Varying an antibody against a mistletoe lectin

The target is the ricin B-type lectin domain of beta-galactoside-specific lectin 4 from Viscum album: SEPTVRIVGRNGMNVDVRDDDFHDGNQIQLWPSKSNNDPNQLWTIKRDGTIRSNGSCLTTYGYTAGVYVMIFDCNTAVREATIWQIWGNGTIINPRSNLALAASSGIKGTTLTVQTLDYTLGQGWLAG

The starting binder is an antibody Fv: VH: QITLKESGPTLVKPTQTLTLTCTFSGFSLTTGPLSVSWIRQPPGKALEWLASILTDDQKHYNPSLKSRLTVTKDTSKNQVVLTMTNMDPVDTATYYCARTRWEIIDYWGQGTLVTVSS VL: DIQMTQSPSSLSTSVGDRVTITCRASQDILTILAWYQQKPGKAPKLLIYDADKLQSGVASRFSGSGSGTDFTFTISSLQPEDVATYFCQQSMDFPWTFGQGTKLEIK

This is the structural model for those sequences.
């Protein structure tokens, strides 16, 4: 099936929809684990290659290294911007751009971006 | 219906600060994945990207010019402003603002020629 | 910085001819490349994005191909209104960079 999980990266922090705000284009951040069941840290890994929180898609702003990652309606986004591969080594890649989901700082509230793959702590994630 | 228009001075003296305003209609910078970019074209030369500003105010600057450039937006006025300090005659160019969507430049303003001379 | 090199720098040919312009990137940019047309005194116009996708409203005689470092732009049958400068642009990495352009004229 399609599991719903937290996605945990550097400093033990989560892929988090900023401020629980699911409006299209809202930034994704690195944030400490919450003790509640709010959906903004819960991600469903779909067979179609999308990663969804509260029904909306983890979406790259574009294909240039350094742009931020946002929440966006899965049906209106450019499809390739919503597609991710989770590799066995913990890298989460957008195949269209070959860019990796990254937390370039370990400070809580850091906006997540896509970056050239560099195998650093900021690009290591555990979905599960 | 998407339009962008550049406004500002057409003549500046060396060392002065250039301020250009991009006023656009038919879209707003309130919802990703839109951005506005500034690009210039010196006479007879290649286009040069200067800066981009995204809907959540993330900014990217050409590293060769970063110390001289500032880009800001006023979402309520549908405006983006470029400021470039310490102008030099080599900065003489047509300056364009342009919309990008998913980081593809899809609409350009008509451009404004800025001449830098004594 | 990713450098974009176009060939040829200028081209003079006849109405109805097939036109081919090439663009080479200094490093792999996948297909994150666009082609623009700029008529004299006018702003550029997007023709092709993602290396091979035609922008809405652009004539089907324009096409693009390529991936990695080598890209080709083609006009299948040149029309008089196609007199312009054509240039490529990569958006794989900042700073975004443009080819120097290819000036197309009719004999």
């Amino acid at each position: 099936s399609e599991p719903t999980v937290r996605i945990v990266g550097r400093n033990g922090m989560n892929v988090d929809v900023r401020d629980d705000d699911f409006h299209d284009g809202n930034q994704i951040q690195l944030w400490p684990s919450k003790s509640n069941n709010d959906p903004n840290q819960l991600w469903t890994i779909k067979r179609d290659g999308t990663i969804r929180s509260n029904g909306s898609c983890l979406t790259t702003y574009g294909y240039t290294a350094g742009v931020y990652v946002m929440i966006f309606d899965c049906n209106t986004a450019v499809r390739e911007a919503t597609i991710w591969q989770i590799w066995g080594n913990g890298t989460i890649i957008n195949p269209r751009s070959n860019l990796a989901l990254a937390a370039s700082s370990g400070i809580k509230g850091t906006t997540l971006t896509v970056q050239t793959l560099d195998y650093t702590l900021g690009q290591g994630w555990l979905a599960g | 219906q998407i339009t962008l228009k550049e406004s500002g001075p057409t003549l500046v003296k060396p060392t002065q600060t250039l301020t250009l305003t991009c006023t656009f209609s038919g879209f707003s910078l309130t919802t990703g994945p839109l951005s506005v970019s500034w690009i210039r074209q010196p006479p007879g030369k290649a286009l040069e990207w200067l800066a981009s500003i995204l809907t959540d105010d993330q900014k990217h600057y050409n590293p060769s010019l970063k110390s001289r450039l500032t880009v800001t937006k006023d979402t309520s006025k549908n405006q983006v402003v470029l400021t470039m300090t310490n102008m030099d005659p080599v900065d003489t160019a047509t300056y364009y603002c342009a919309r990008t969507r998913w980081e593809i430049i899809d609409y350009w303003g008509q451009g404004t020629l800025v001449t830098v001379s004594s | 910085d990713i450098q974009m090199t176009q060939s040829p720098s200028s081209l003079s040919t006849s109405v109805g001819d097939r036109v081919t312009i090439t663009c080479r990137a200094s490093q792999d940019i996948l297909t994150i490349l666009a082609w623009y047309q700029q008529k004299p005194g006018k702003a550029p116009k997007l023709l092709i994005y993602d290396a091979d996708k035609l922008q809405s409203g652009v004539a089907s005689r324009f096409s693009g191909s390529g991936s990695g470092t080598d890209f080709t732009f083609t006009i299948s049958s040149l029309q008089p209104e196609d007199v312009a400068t054509y240039f490529c642009q990569q958006s794989m990495d900042f700073p975004w960079t443009f080819g120097q352009g290819t000036k197309l004229e009719i004999k």

The site combines loops, strands and a little helix. It includes the target's T59 to Y68 stretch, nonpolar side chains such as M70, F72 and V78, and polar ones such as D24, Q27, R96 and S97. Binder residues are marked VH or VL, unmarked residues are the target's, and numbering runs sequentially along each chain.

Each effect is judged from a predicted interface, so structures and outcomes are both computed, not measured. Every mutant is built on and compared with the current lead, initially the starting binder.

The first mutant is VH L54->Y + VH T55->W + VL M92->N. VH L54 rests against Y61 and Y68, VH T55 hydrogen bonds to both, and VL M92 has a backbone bond with A65. Together the substitutions likely make the binder neither tighter nor looser. VH W55 reaches G25, Y61 and M70 and VL N92 bonds to the Y63 backbone, but the threonine's bonds disappear. Gains and losses may cancel.

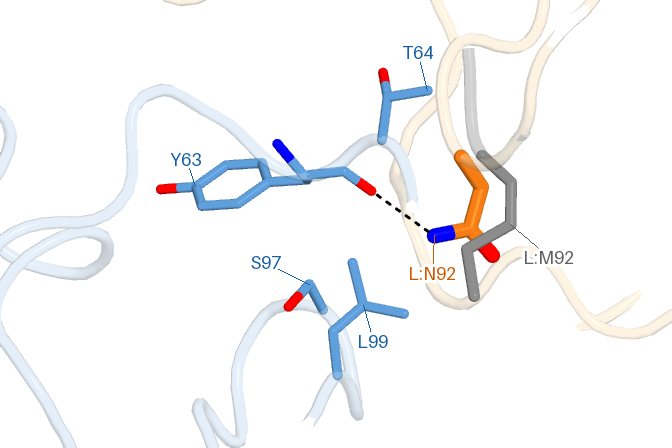
VL M92->N near Y63, T64, S97 and L99, with the old side chain gray, the new one orange and target residues blue. These views use one predicted model apiece and draw its polar contacts as dashes; a bond that most other predictions lack is treated as absent in the text.

VL T31->D replaces a threonine that hydrogen bonds to R96. When it is modeled, the complex is destabilized. The aspartate forms a salt bridge with R96, but VL I32 leaves S97 and VH E103 leaves V67. Pairing opposite charges need not bring a net gain.

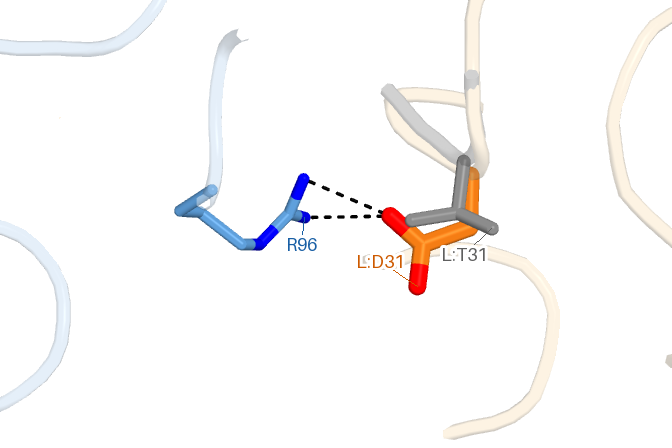
VL T31->D beside R96.

VH P33->I changes a proline lying against F72. In the prediction, it appears to compromise binding. Isoleucine keeps F72 and adds M70, yet VH L34 and VH T55 lose their backbone bonds to Y61. Proline's rigid ring may help hold the nearby backbone in place.

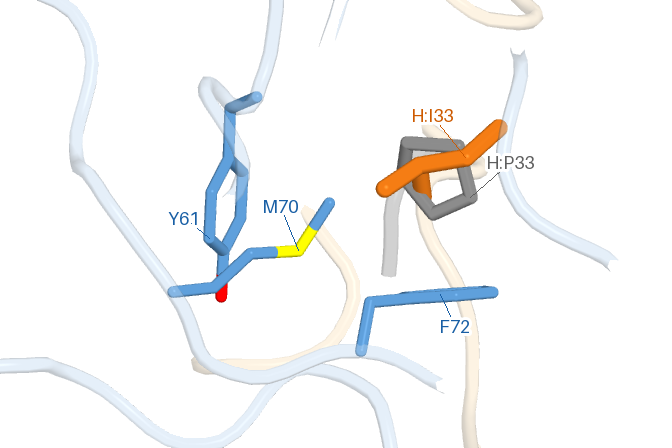
VH P33->I with Y61, M70 and F72.

Next is VH T55->V + VH D56->I + VH Q58->T. The threonine bonds to Y61 and Y68, the aspartate sits against Q27 and Y68, and the glutamine touches Y68 and bonds to the G66 backbone. Predicted affinity goes up, and this becomes the current lead. Several hydrogen bonds are lost, while VH I56 takes over the packing against Q27 and Y68. A nonpolar group may be cheaper to bury there than a charge, though no substitution is tested alone.

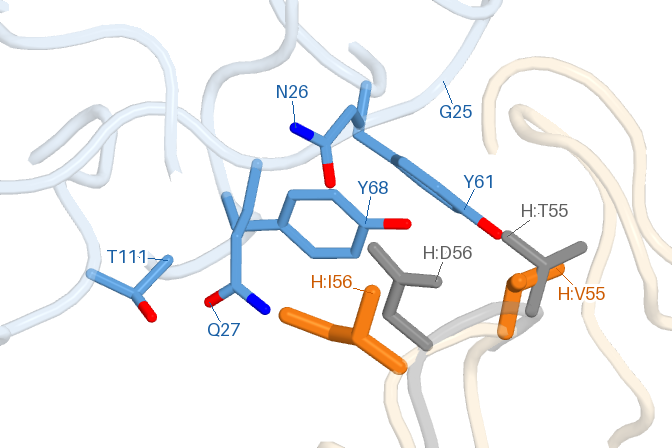
VH T55->V + VH D56->I among G25, Q27, Y61 and Y68.

VL T31->D is now made on the new lead, where the threonine still bonds to R96. Computed affinity is preserved. The salt bridge forms again and VL I32 again leaves S97, while VH W102 gains F72. The contacts do not clearly explain the milder result.

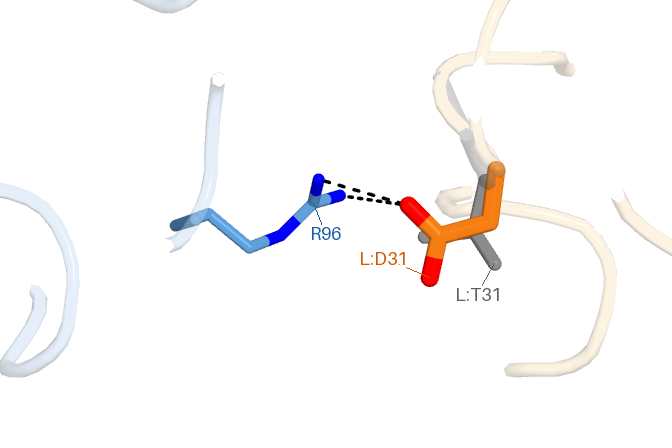
VL T31->D next to R96.

VH V55->T + VL T31->D + VL D93->S alters a valine whose backbone bonds to Y61, the partner of R96, and an aspartate grazing T64 and A65. This mutant is expected to grip the target about as well as the current lead. VH T55 recovers its side-chain bonds to Y61 and Y68, and VL D31 pairs with R96. Such bonds may only repay the cost of shedding water.

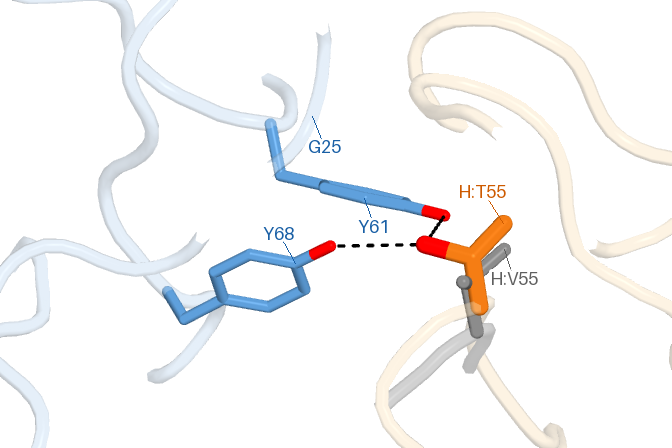
VH V55->T with G25, Y61 and Y68.

In VH L34->W + VH W102->H + VL M92->T, the leucine and methionine being replaced have backbone bonds to Y61 and A65 respectively, and the outgoing tryptophan covers T59, M70, A77, V78 and A81. The binder is predicted to be neither tighter nor looser. VH H102 keeps only V78 from that patch but bonds to the Y61 backbone. New bonds from VH G32 to D24, and from VH P33 and VH S35 to Y61, may compensate.

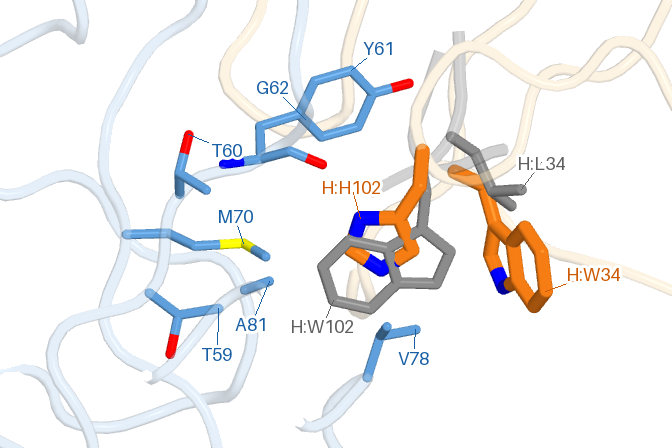
VH L34->W + VH W102->H near T59, Y61, M70, V78 and A81.

VH T58->Q + VH T100->L + VL D93->S changes residues with little contact: VH T58 brushes Y68, VH T100 has no consistent partner, and VL D93 skims T64 and A65. The modeled complex is slightly stabilized, making this the current lead. The restored glutamine bonds to the G66 backbone, VH W102 adds F72, and VH E103 gains contacts with Y61 and T64. VH L100 has no consistent partner either, so any contribution from it is probably indirect.

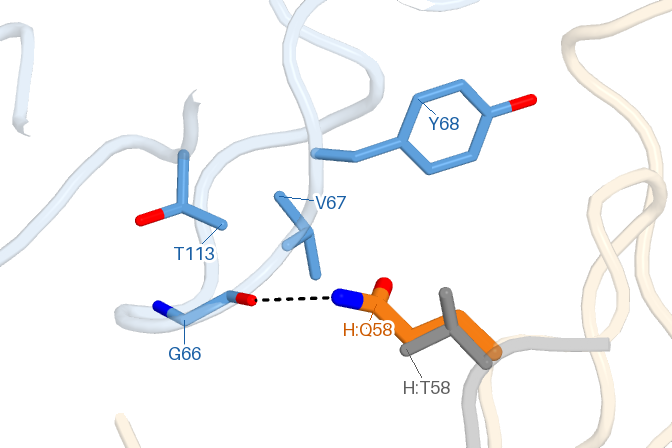
VH T58->Q beside G66, V67, Y68 and T113.

VH S35->G removes a small side chain at the edge of Y61. It appears to boost predicted binding slightly, and the mutant becomes the current lead. Glycine makes hardly any contact itself, but VH Q58 gains a bond to the Y68 backbone. Extra room or flexibility may let neighboring loops settle.

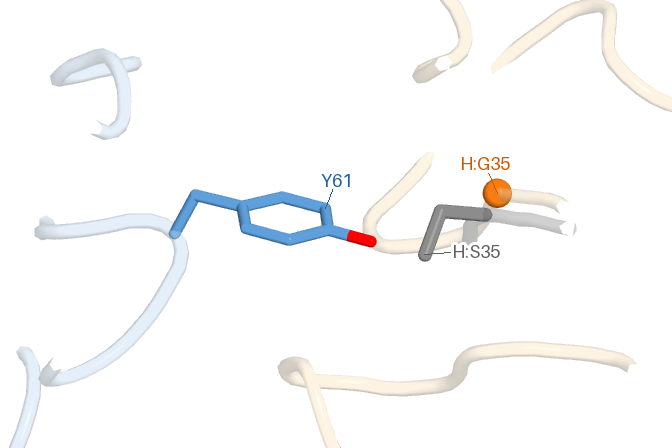
VH S35->G near Y61.

VH W102->Y swaps the ring that now spans T59, M70, F72, A77, V78 and A81. Predicted affinity goes down. Tyrosine touches and hydrogen bonds to Y61 and V78 but gives up the rest of the patch, and VH E103 loses contacts too. The smaller ring probably covers too little of this mostly nonpolar surface.

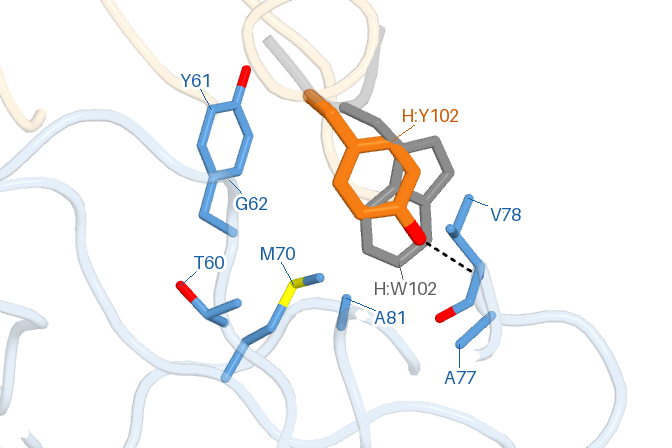
VH W102->Y with Y61, M70, A77, V78 and A81.

VL T31->V puts a methyl in place of the hydroxyl on a residue that now bonds to R96 through both side chain and backbone. Modeled affinity drops sharply. Valine scarcely reaches R96, and the positive VL K53 ends up close to that arginine. Since the two side chains are similar in shape, lost polarity is the likely cause.

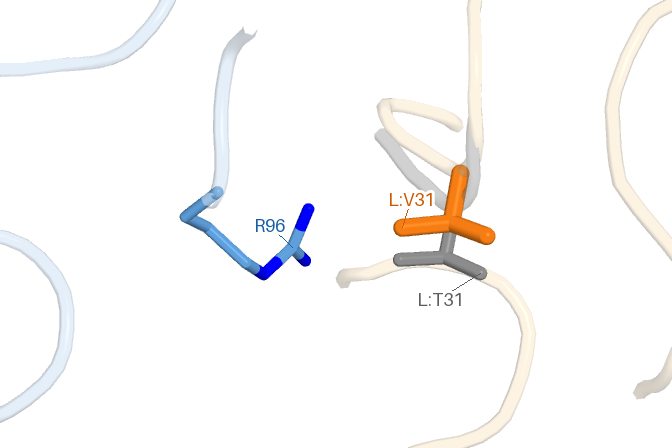
VL T31->V beside R96.

VH V55->T + VL T31->D + VL M92->K changes the same partner of R96, a valine now just brushing Y68, and a methionine loosely adjoining Y63, T64, A65 and S97. The predicted grip is about the same. VL D31 makes its salt bridge, while VH T55 and VL K92 stay in only glancing contact, which may be why little changes.

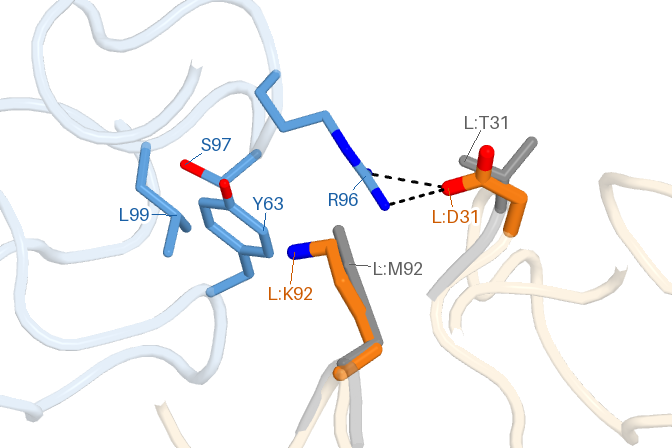
VL T31->D + VL M92->K near Y63, R96, S97 and L99.

VL M92->T replaces that loosely placed methionine alone. It likely leaves the binder no tighter or looser than the current lead. Threonine makes a backbone-to-backbone bond with A65, an interaction that needs no particular side chain.

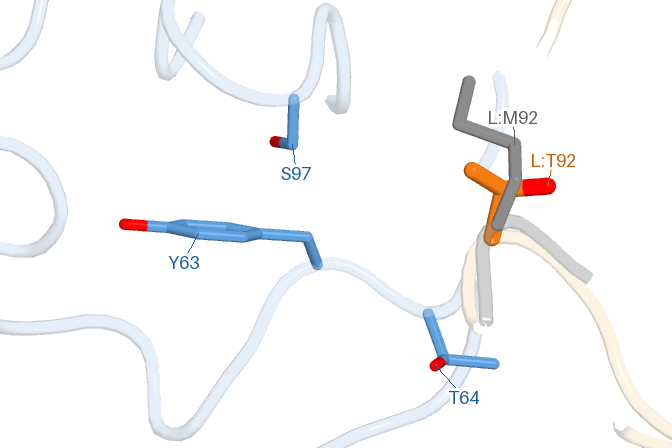
VL M92->T with Y63, T64 and S97.

VH G32->S + VH Q58->D + VH W102->N alters a glycine bonded to the D24 backbone, a glutamine bonded to the G66 and Y68 backbones, and the tryptophan on the nonpolar patch. When modeled, the complex is strongly destabilized. Those bonds vanish, and VH N102 offers only a bond to the Y61 backbone. Uncovering the patch probably contributes, but the three effects cannot be separated.

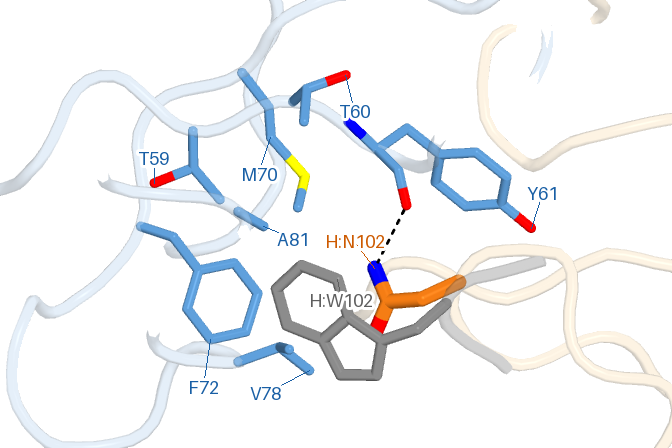
VH W102->N among T59, Y61, M70, F72, V78 and A81.

VH W102->V changes only the tryptophan lying across M70, F72, V78 and their neighbors. It appears to compromise predicted binding severely. Valine merely grazes Y61, G62 and V78. Being hydrophobic seems insufficient here without the reach of a broad ring.

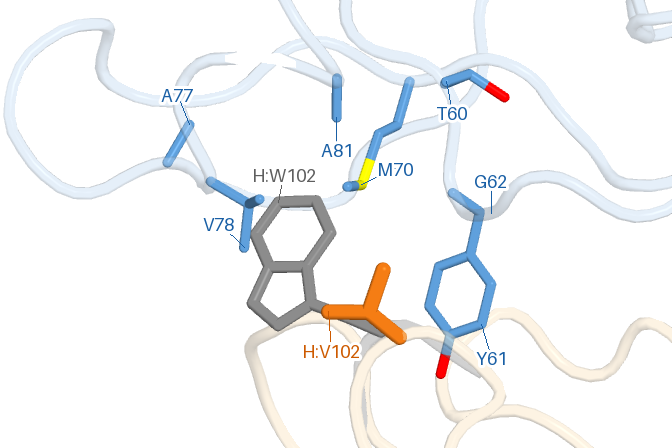
VH W102->V near Y61, G62, M70 and V78.

VL T31->Q lengthens the polar residue bonded to R96. Predicted affinity stays the same. Glutamine retains the backbone bond but not the side-chain one, and VL I32 gains S97. This suggests that the arginine needs a polar neighbor more than it needs threonine specifically.

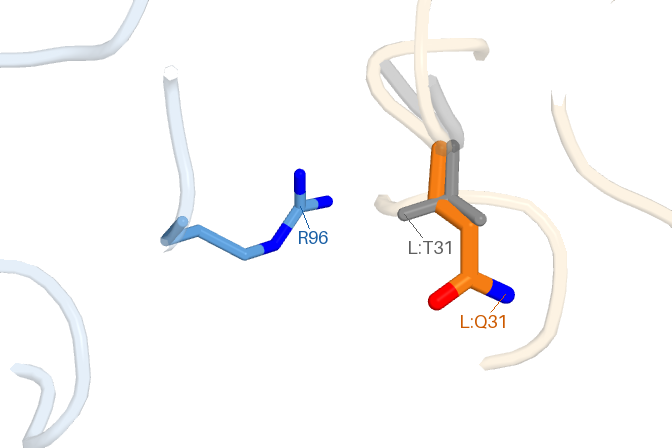
VL T31->Q beside R96.

VH L100->G + VL T31->D + VL F94->L replaces a leucine now skimming Y61, the threonine at R96, and a phenylalanine resting on T64 and V67. Computed affinity holds steady. VL L94 keeps T64 but loses V67. The VL D31 salt bridge and a new backbone bond from VH E103 to Y61 may offset that loss.

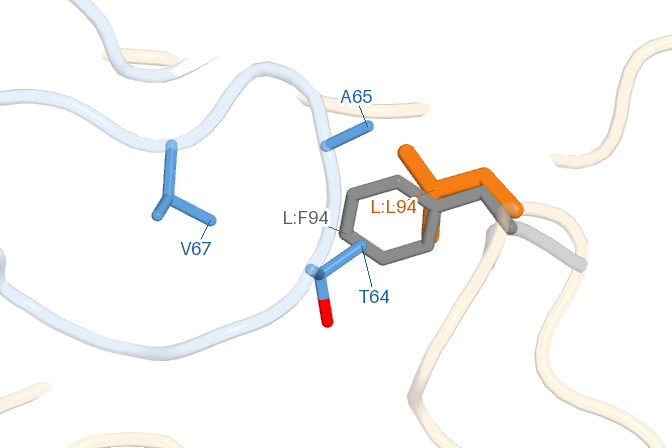
VL F94->L with T64, A65 and V67.

VL T31->D + VL M92->K + VL F94->L changes the threonine at R96, the methionine near Y63 and S97, and the ring on T64 and V67. This binder is predicted to grip the target far worse. VL D31 pairs with R96 and VL K92 bonds to the S97 backbone, but VL L94 loses V67, VH I56 loses Q27 and VH W102 loses A81. Each substitution is tolerated in another combination, so changing VL M92 and VL F94 together may shift how the antibody sits.

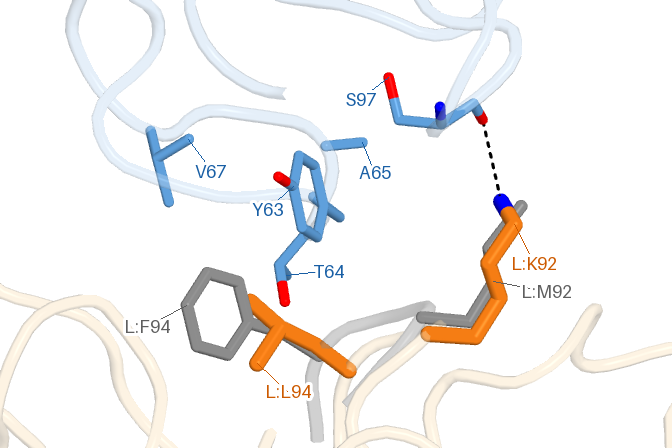
VL M92->K + VL F94->L near Y63, T64, A65, V67 and S97.

The best design overall is the starting binder with VH S35->G + VH T55->V + VH D56->I + VH T100->L + VL D93->S. Its interface is confidently modeled, and it is predicted to bind far better than the start.

Its sequence is: VH: QITLKESGPTLVKPTQTLTLTCTFSGFSLTTGPLGVSWIRQPPGKALEWLASILVIDQKHYNPSLKSRLTVTKDTSKNQVVLTMTNMDPVDTATYYCARLRWEIIDYWGQGTLVTVSS VL: DIQMTQSPSSLSTSVGDRVTITCRASQDILTILAWYQQKPGKAPKLLIYDADKLQSGVASRFSGSGSGTDFTFTISSLQPEDVATYFCQQSMSFPWTFGQGTKLEIK

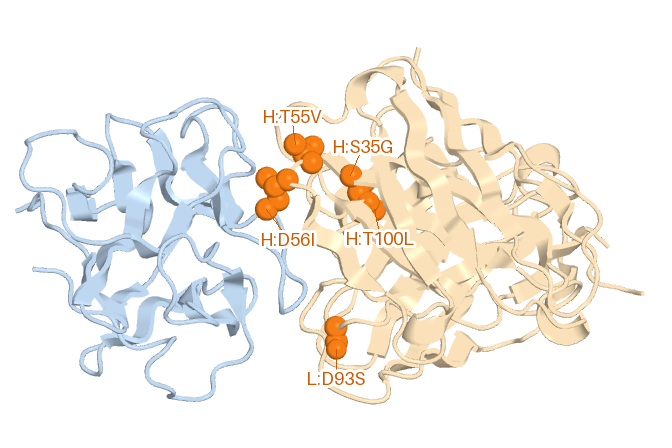
The whole final complex, with the target pale blue, the binder pale orange and side chains that differ from the start as orange spheres.

Against this target, the predictions favor tryptophan at VH 102 to cover the patch around M70, F72 and V78. They also favor a polar residue at VL 31 facing R96, which forms a salt bridge with VL D50. Threonine or glutamine serves at VL 31, while aspartate brings no gain and sometimes a loss.

Around Y61 and Y68, the preferred design packs with nonpolar VH P33, VH L54 and VH I56, with a slight benefit from glycine at VH 35. Polar VH Q58 and VH E103 hydrogen bond to the target's backbone, as does the backbone of VH G32. T64 takes hydrogen bonds from VL S91 and VL W96, and the aromatic VL F94 covers both T64 and V67. VH 55 and VL 92 look more permissive.

The predictions argue against shrinking VH W102, although histidine is tolerated in one combination. They also disfavor valine at VL 31, isoleucine at VH 33, and combining VL D31, VL K92 and VL L94. An added hydrogen bond or salt bridge is best weighed against the packing lost elsewhere.